Side-chain changes in a minibinder against a Sphingosinicella humi copper-binding protein

The binder covers a surface of the Sphingosinicella humi copper-binding protein where a loop and a short helix present nonpolar side chains, bordered by histidines and charged residues. The starting design has 66 residues and three helices. All structures and effects described here are computed predictions of the interface, not measurements.

Target: MRNLLALPLLLLAPAQPDWSQAQTLTVNLSNYDFDPERLQLQSGRPYRLHLVNTSSDGHNFAAPNFFRAATIAPGDRERVKKGKVEVHAGETADIRLVAPAAGEYKLHCSHFMHGPMGMKGKIVVQ

Starting design: KLSKKEFKLIMYKYFKENGNEEDLEYLLDEDEDEDEDDEEYDRFYEEYFRRMPPSMLRFFRRFIRA

The predicted pose of the binder on its target:
């Protein structure tokens, strides 16, 4: 009988990402822009998405396909509602996630007229 | 001053007439019942003409009387 062994414990997926290794991606939200407008991530790597709104208006980071495809840290999931992260005037928000499959994902702010005013971008996962 | 509803209708017509499907899609995907207080809309309205392309401004002037 071959005891093949052993599919030893090595069949485990990594249990959890090591969030201490997450690269920080800082995005500034303003009237009416994301800076940068184009985010570049590598599929399968952990990130801390650091959203900063120093303006006097509320903004959001709406990327429903991206958030649906990403793996969001359990403690941060409630900040993503309907594929959006709201960031009130003068506040920040952090979302830890593992980047999804390679592709391009749309990004915009869904507040009144912000998208058409230019508050849009893309998330490029390679 | 236009209401939010009137403003949005004008922008819908503008994007549709110019075949701007991307911005039309963003306009239609805006949060319903977004409760921006009137102060945020007032700030937007005051800044609007400084940020818009001339062609969009000319289109808007058909609906806004000085």
């Amino acid at each position: 009988m071959r005891n093949l062994l052993a599919l030893p414990l090595l069949l485990l997926a990594p249990a959890q990402p090591d969030w201490s290794q997450a690269q920080t991606l800082t995005v500034n939200l303003s009237n009416y822009d994301f800076d940068p407008e184009r985010l570049q991530l590598q599929s399968g790597r952990p990130y801390r998405l650091h959203l900063v709104n120093t303006s006097s208006d509320g903004h959001n980071f709406a990327a429903p396909n991206f958030f649906r495809a990403a793996t969001i840290a359990p403690g941060d999931r409630e900040r993503v509602k309907k594929g959006k992260v709201e960031v009130h005037a003068g506040e920040t928000a952090d979302i830890r996630l593992v980047a999804p499959a390679a592709g391009e994902y749309k990004l915009h702010c869904s507040h009144f007229m912000h998208g058409p005013m230019g508050m849009k971008g893309k998330i490029v996962v390679q | 001053k236009l209401s939010k509803k009137e403003f949005k209708l004008i922008m819908y017509k503008y994007f549709k007439e110019n075949g701007n499907e991307e911005d039309l899609e963003y306009l239609l995907d805006e949060d319903e019942d977004e409760d921006e207080d009137d102060e945020e809309y007032d700030r937007f309205y005051e800044e609007y003409f400084r940020r818009m392309p001339p062609s969009m401004l000319r289109f808007f002037r058909r609906f806004i009387r000085a």

The first mutant carries E40I in the binder's third helix. Glu40 lies against the like-charged target Asp57 and hydrogen bonds to the backbone of target Gly58. Versus the starting design, E40I is predicted to bind worse. Isoleucine only grazes Asp57 and cannot form the hydrogen bond, which may matter more than relieving the repulsion.

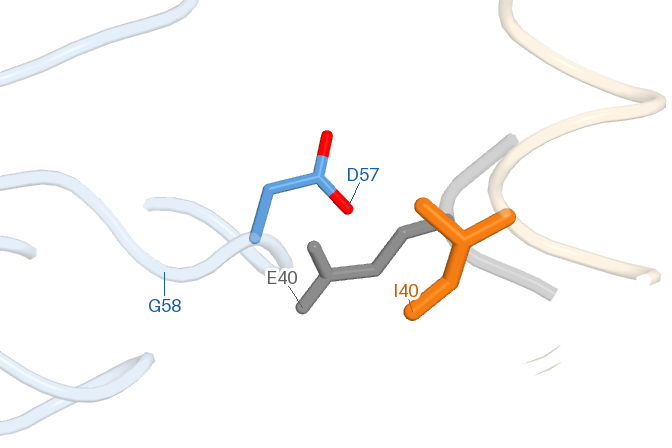
E40I beside target Asp57 and Gly58, with the old side chain gray, the new one orange and target residues blue. These views use one predicted model apiece and draw its polar contacts as dashes; the text goes by what most predictions agree on, which may be fewer bonds.

The next mutant pairs F7M with E47V. Phe7, in the first helix, rests on target Phe112 and Met113, while Glu47, in the third, brushes target Tyr32. With these mutations, the starting design is expected to remain the better binder. Met7 reaches only Phe112, and Val47 stays marginal. Thinner nonpolar coverage is a plausible cause, though neither mutation is isolated.

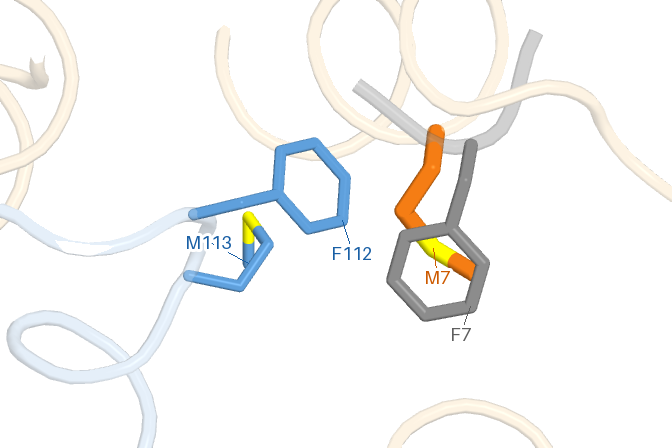
F7M beside target Phe112 and Met113.

F7Y is combined with Y41L, which replaces a third-helix ring lying against target Phe112. Modelled binding moves downward relative to the starting design. Tyr7 keeps both partners of Phe7 and Leu41 still meets Phe112, so the contacts do not explain the decline.

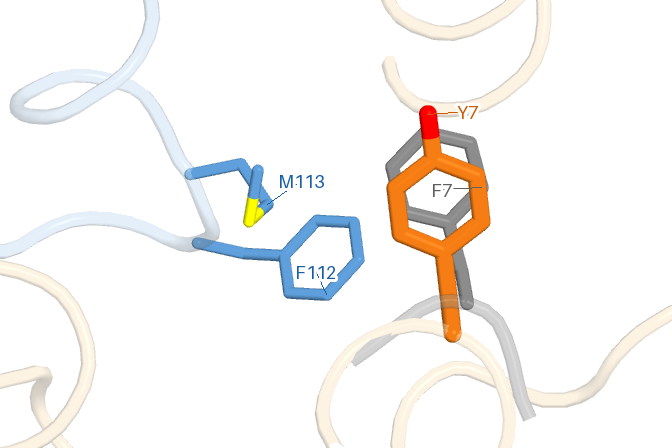
F7Y beside target Phe112 and Met113.

E25Y replaces a second-helix glutamate that forms a salt bridge with target Lys106. The mutation is predicted to be roughly neutral for binding and is not retained. Tyr25 lies against the same lysine, suggesting that side-chain contact can stand in for the charge pair.

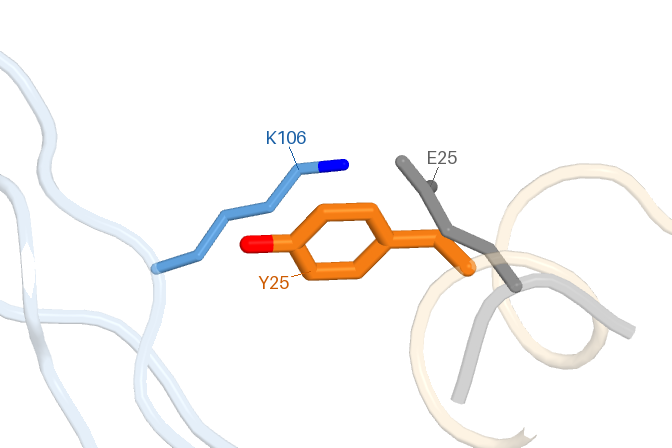
E25Y beside target Lys106.

E30M and Y41T are made together. Glu30, in the loop after the second helix, contacts target His111 and Phe112 and hydrogen bonds to the Met113 backbone; Tyr41 contacts Phe112. Versus the starting design, this mutant binds worse in the model. Met30 touches Phe112 and Met113 without the hydrogen bond, and Thr41 still touches Phe112. Either the lost bond or the smaller residue at 41 could be responsible.

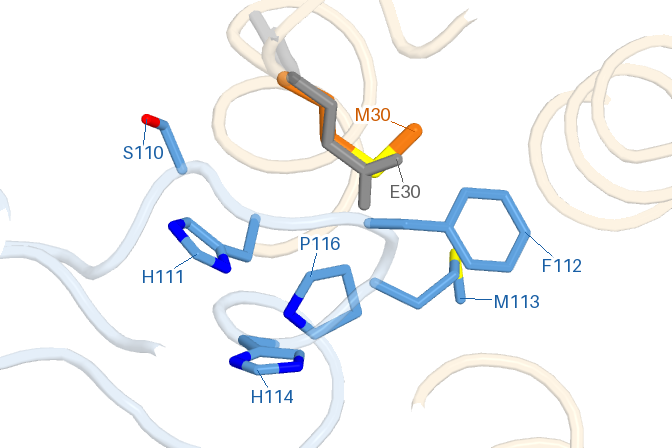
E30M beside the target stretch from Ser110 to His114, and Pro116.

F15D replaces a first-helix ring that rests on target Pro116. The starting design is predicted to be the better binder by a wide margin. Asp15 makes no lasting target contact, and binder Glu30 loses its hold on His111, Phe112 and Met113. A small charged group probably cannot replace an aromatic face against proline, and the disturbance appears to spread.

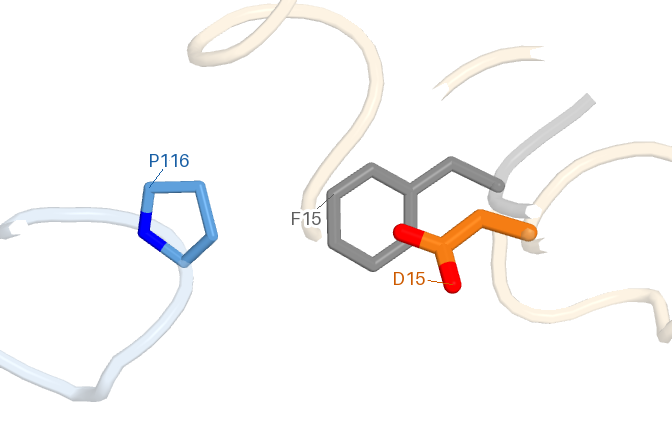
F15D beside target Pro116.

E22L is paired with R43Y. Glu22, in the second helix, lightly touches target Lys120. Arg43, in the third, forms a salt bridge with target Asp57 and a hydrogen bond to the Ser56 backbone. Computed binding falls sharply relative to the starting design. The mutant cannot be placed reliably on the target, so its contacts are unknown. Losing the arginine's polar interactions may be the cause, but E22L could contribute.

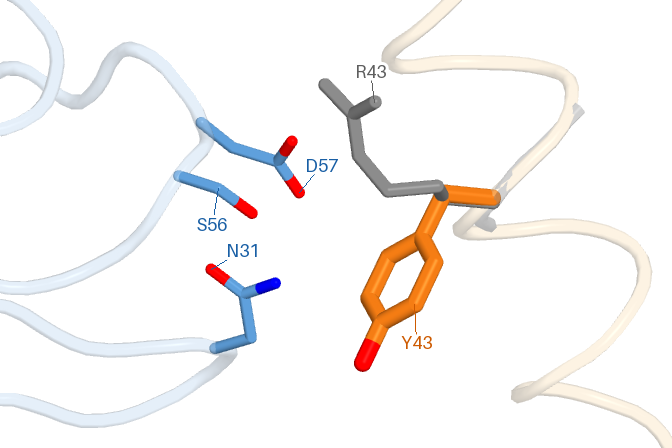
R43Y, overlaid on the earlier design's pose, beside target Asn31, Ser56 and Asp57.

E30Q removes the charge from the loop residue that meets target His111, Phe112 and the Met113 backbone. It is predicted to be about neutral for binding, and the starting design stays. Gln30 gives up His111 but keeps the Phe112 contact and the hydrogen bond, suggesting that the charge is dispensable.

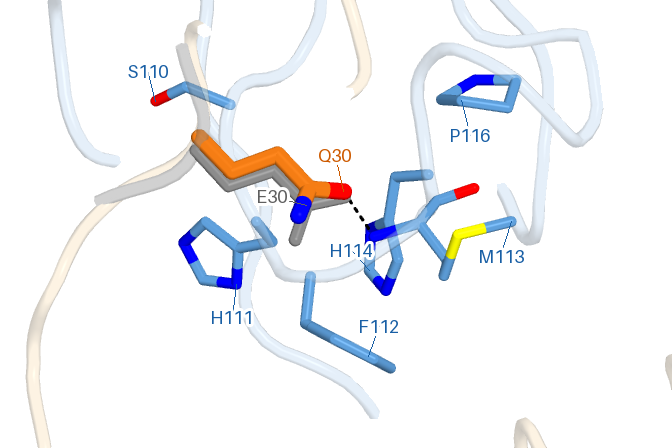
E30Q beside the target stretch from Ser110 to His114, and Pro116.

K4Y comes with F44M. Lys4, in the first helix, touches target Phe112, while Phe44, in the third, spans target Tyr32, Phe112, Met113 and Met117. Versus the starting design, the pair is expected to bind worse. Tyr4 keeps its partner, but Met44 reaches only Tyr32, and binder Asp31 loses its bonds to target Lys84 and Ser110. The broad ring at 44 is probably missed, although its effect cannot be separated from K4Y.

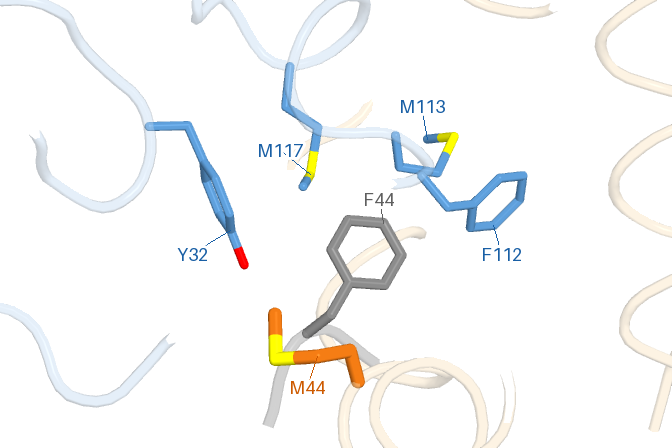
F44M beside target Tyr32, Phe112, Met113 and Met117.

D29L alters a second-helix aspartate that hydrogen bonds to target His108. With this mutation, the starting design is outperformed in predicted binding. Leu29 lies against the histidine instead. Covering the ring with a nonpolar side chain may be worth more than a hydrogen bond that competes with water. This mutant becomes the best design so far, and the following mutants carry D29L.

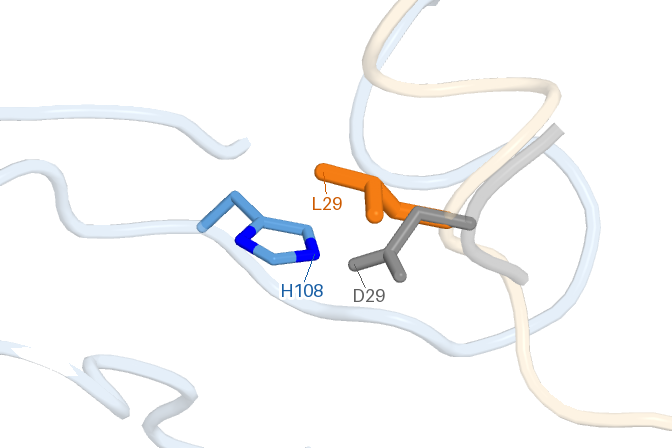
D29L beside target His108.

E30Q is tested again on this background, where Glu30 still meets target His111, Phe112 and the Met113 backbone. Modelled binding moves neither up nor down appreciably, and the mutation is not kept. Gln30 trades His111 for Ser110 and preserves the rest, again suggesting that an amide of the same length suffices.

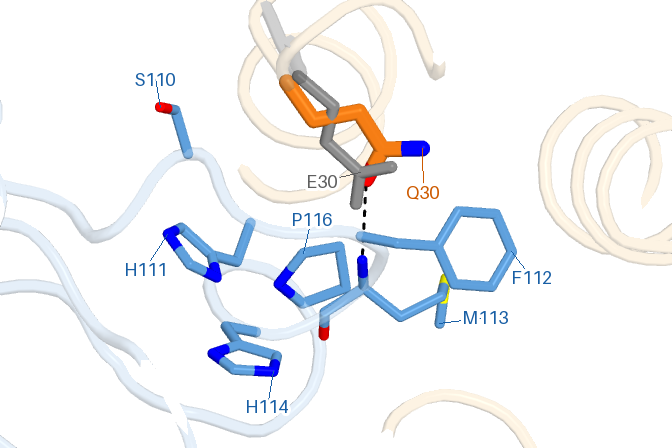
E30Q in the Leu29 design, beside the target stretch from Ser110 to His114, and Pro116.

D31L changes a loop aspartate that forms a salt bridge with target Lys84 and sits near the like-charged Glu86. Asp31 also contacts target Ser110 and hydrogen bonds to it, including backbone to backbone. The mutation is predicted to be strongly unfavorable for binding. No dependable bound arrangement emerges. Leucine cannot make the side chain's polar interactions, which probably anchor the loop.

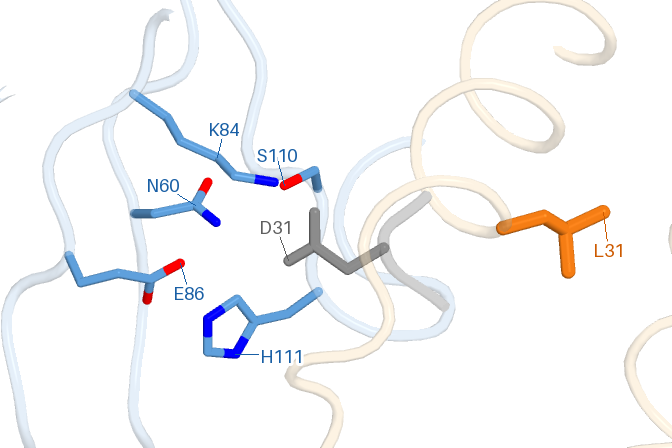
D31L, overlaid on the earlier design's pose, beside target Asn60, Lys84, Glu86, Ser110 and His111.

L27V shortens a second-helix residue that only skims target Met113 and Pro116. Versus the best design so far, L27V is predicted to bind far worse. Val27 skims the same residues, so the contacts offer no explanation. Leucine's particular shape may support the binder's own fold.

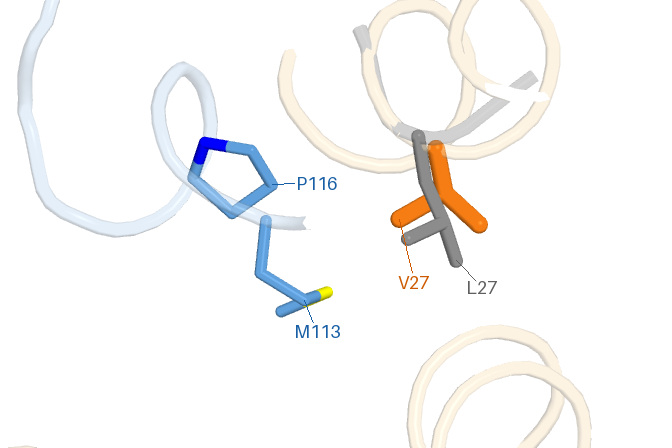
L27V beside target Met113 and Pro116.

E40Y places a ring where Glu40 meets target Asp57 and the Gly58 backbone. The best design so far is expected to remain the better binder. Tyr40 stays against Asp57 and hydrogen bonds to target His114 instead of Gly58. As with isoleucine, the missing Gly58 bond may account for the decline.

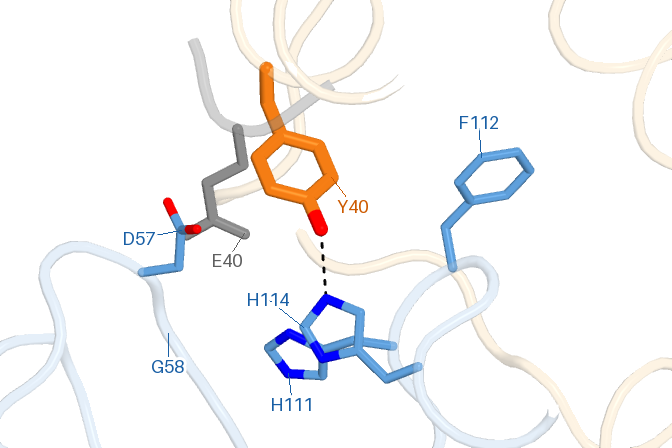
E40Y beside target Asp57, Gly58, His111, Phe112 and His114.

E25D and L27F both alter the second helix, where Glu25 pairs with target Lys106 and Leu27 skims target Met113 and Pro116. Computed binding drops steeply relative to the best design so far. Asp25 has no stable partner. Phe27 makes fuller contact with both of its neighbors, but binder Asp23, Glu40 and Arg51 each lose a contact. The ring may shift the binder's seating, though the shorter acid could share the blame.

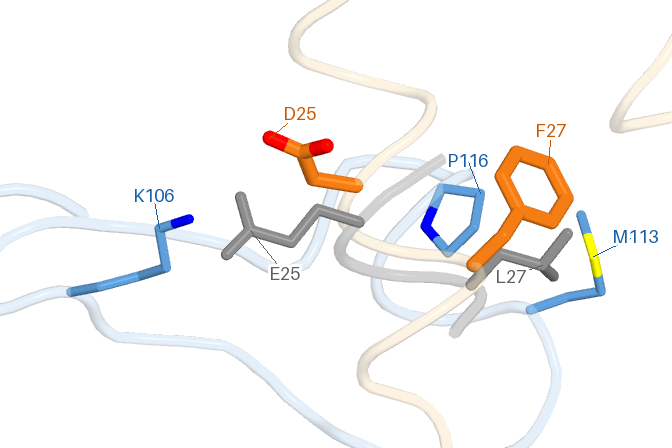
L27F and E25D beside target Lys106, Met113 and Pro116.

F15L is combined with E40M, changing the ring on target Pro116 and the glutamate at target Asp57 and Gly58. The pair is unfavorable for binding in the model. Leu15 does not hold contact with the target, and Met40 touches Asp57 without bonding to Gly58. Both losses echo earlier mutants, and either may contribute.

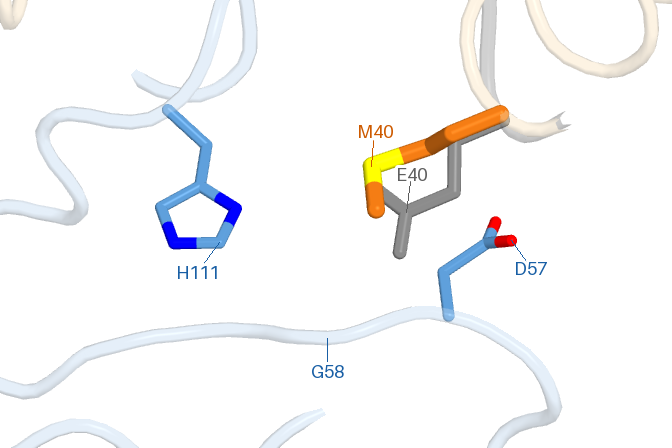
E40M beside target Asp57, Gly58 and His111.

E30D shortens the loop residue at target His111, Phe112 and Met113 while keeping its charge. Versus the best design so far, it is predicted to bind worse. Asp30 retains the Phe112 contact and the Met113 hydrogen bond but leaves His111, and binder Glu40 exchanges its Gly58 bond for one to His111. Since glutamine is tolerated, length seems more important here than charge.

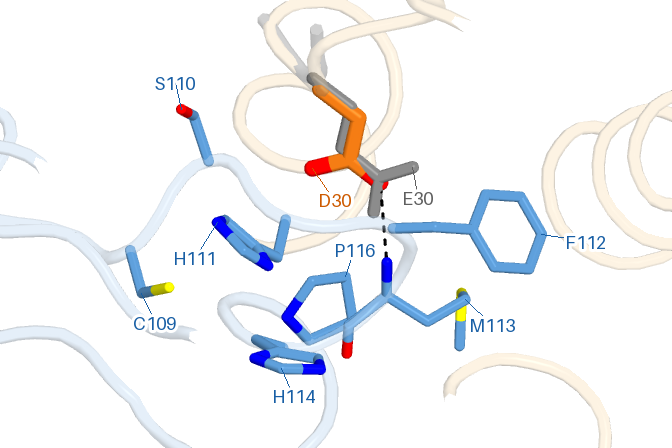
E30D beside the target stretch from Cys109 to His114, and Pro116.

Y26L is paired with Y48I. Tyr26, in the second helix, contacts target His108, Gly115, Pro116 and Lys120, while Tyr48, in the third, has no consistent partner. With these mutations, the best design so far is surpassed in predicted binding. Leu26 keeps the tyrosine's partners, Ile48 gains target Met117, and binder Glu22 settles against Lys120. The added nonpolar contact and a better fit at 26 are both plausible reasons. Both mutations are carried forward alongside D29L.

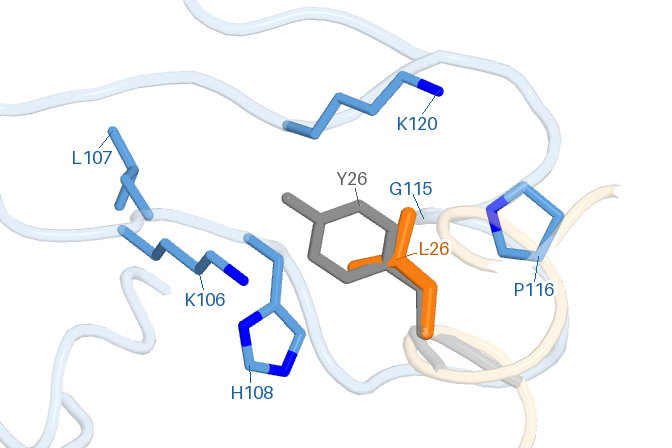
Y26L beside target Lys106, Leu107, His108, Gly115, Pro116 and Lys120.

D23N comes with R51K. Asp23, in the second helix, touches target Pro116 and forms a salt bridge with Lys120; Arg51, in the third, now only brushes target Tyr32. Modelled binding stays about level with the best design so far, and neither mutation is kept. Asn23 retains Pro116 and hydrogen bonds to Lys120, apparently an adequate substitute. Lys51 has no regular contact, but there was little to lose.

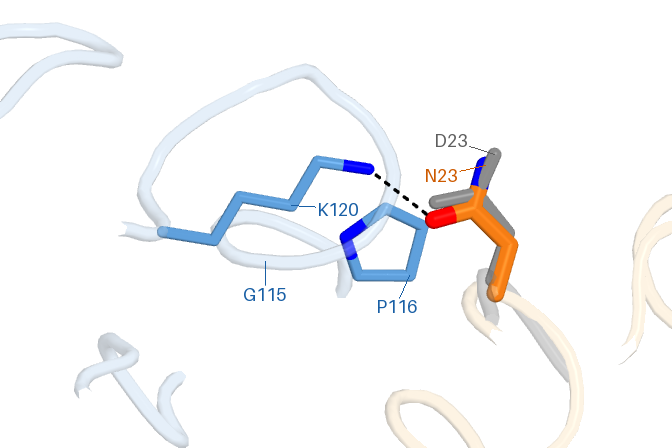
D23N beside target Gly115, Pro116 and Lys120.

The best design overall carries Y26L, D29L and Y48I. It is predicted to bind better than the starting design, and its interface is modelled with confidence.

Final design: KLSKKEFKLIMYKYFKENGNEEDLELLLLEDEDEDEDDEEYDRFYEEIFRRMPPSMLRFFRRFIRA

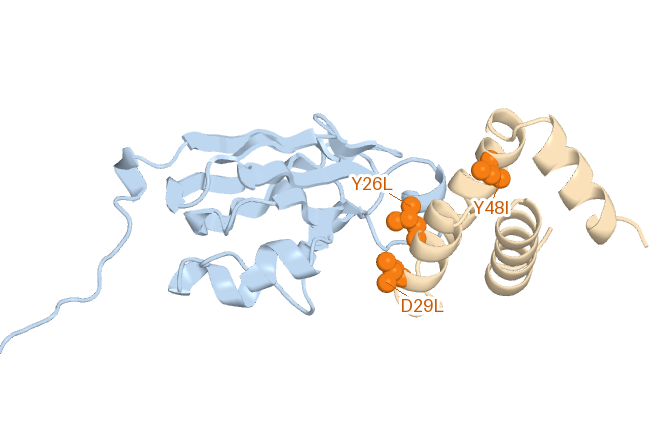
The whole final complex, with the target pale blue, the binder pale orange and side chains that differ from the start as orange spheres.

The predictions favor nonpolar cover over target Phe112, Met113, Pro116 and Met117. Binder Phe7, Phe15, Tyr41 and Phe44 supply aromatic faces, and every mutant that replaces one fares worse, although only position 15 is tested alone. Leucine is favored at 29 against target His108 and at 27, while Leu26 and Ile48 are favored as a pair.

Around this patch, the predictions favor specific polar partners: binder Asp31 for target Lys84 and Ser110, Glu40 for the Gly58 backbone, glutamate or glutamine at 30 for the Met113 backbone, and probably Arg43 for Ser56 and Asp57. The salt bridges from positions 23 and 25 appear replaceable when contact with the lysine remains. The changes to avoid are aspartate at 15, shortening residue 27 or 30, and exchanging the acids at 31 and 40 for nonpolar or aromatic side chains, even though both lie near like charges.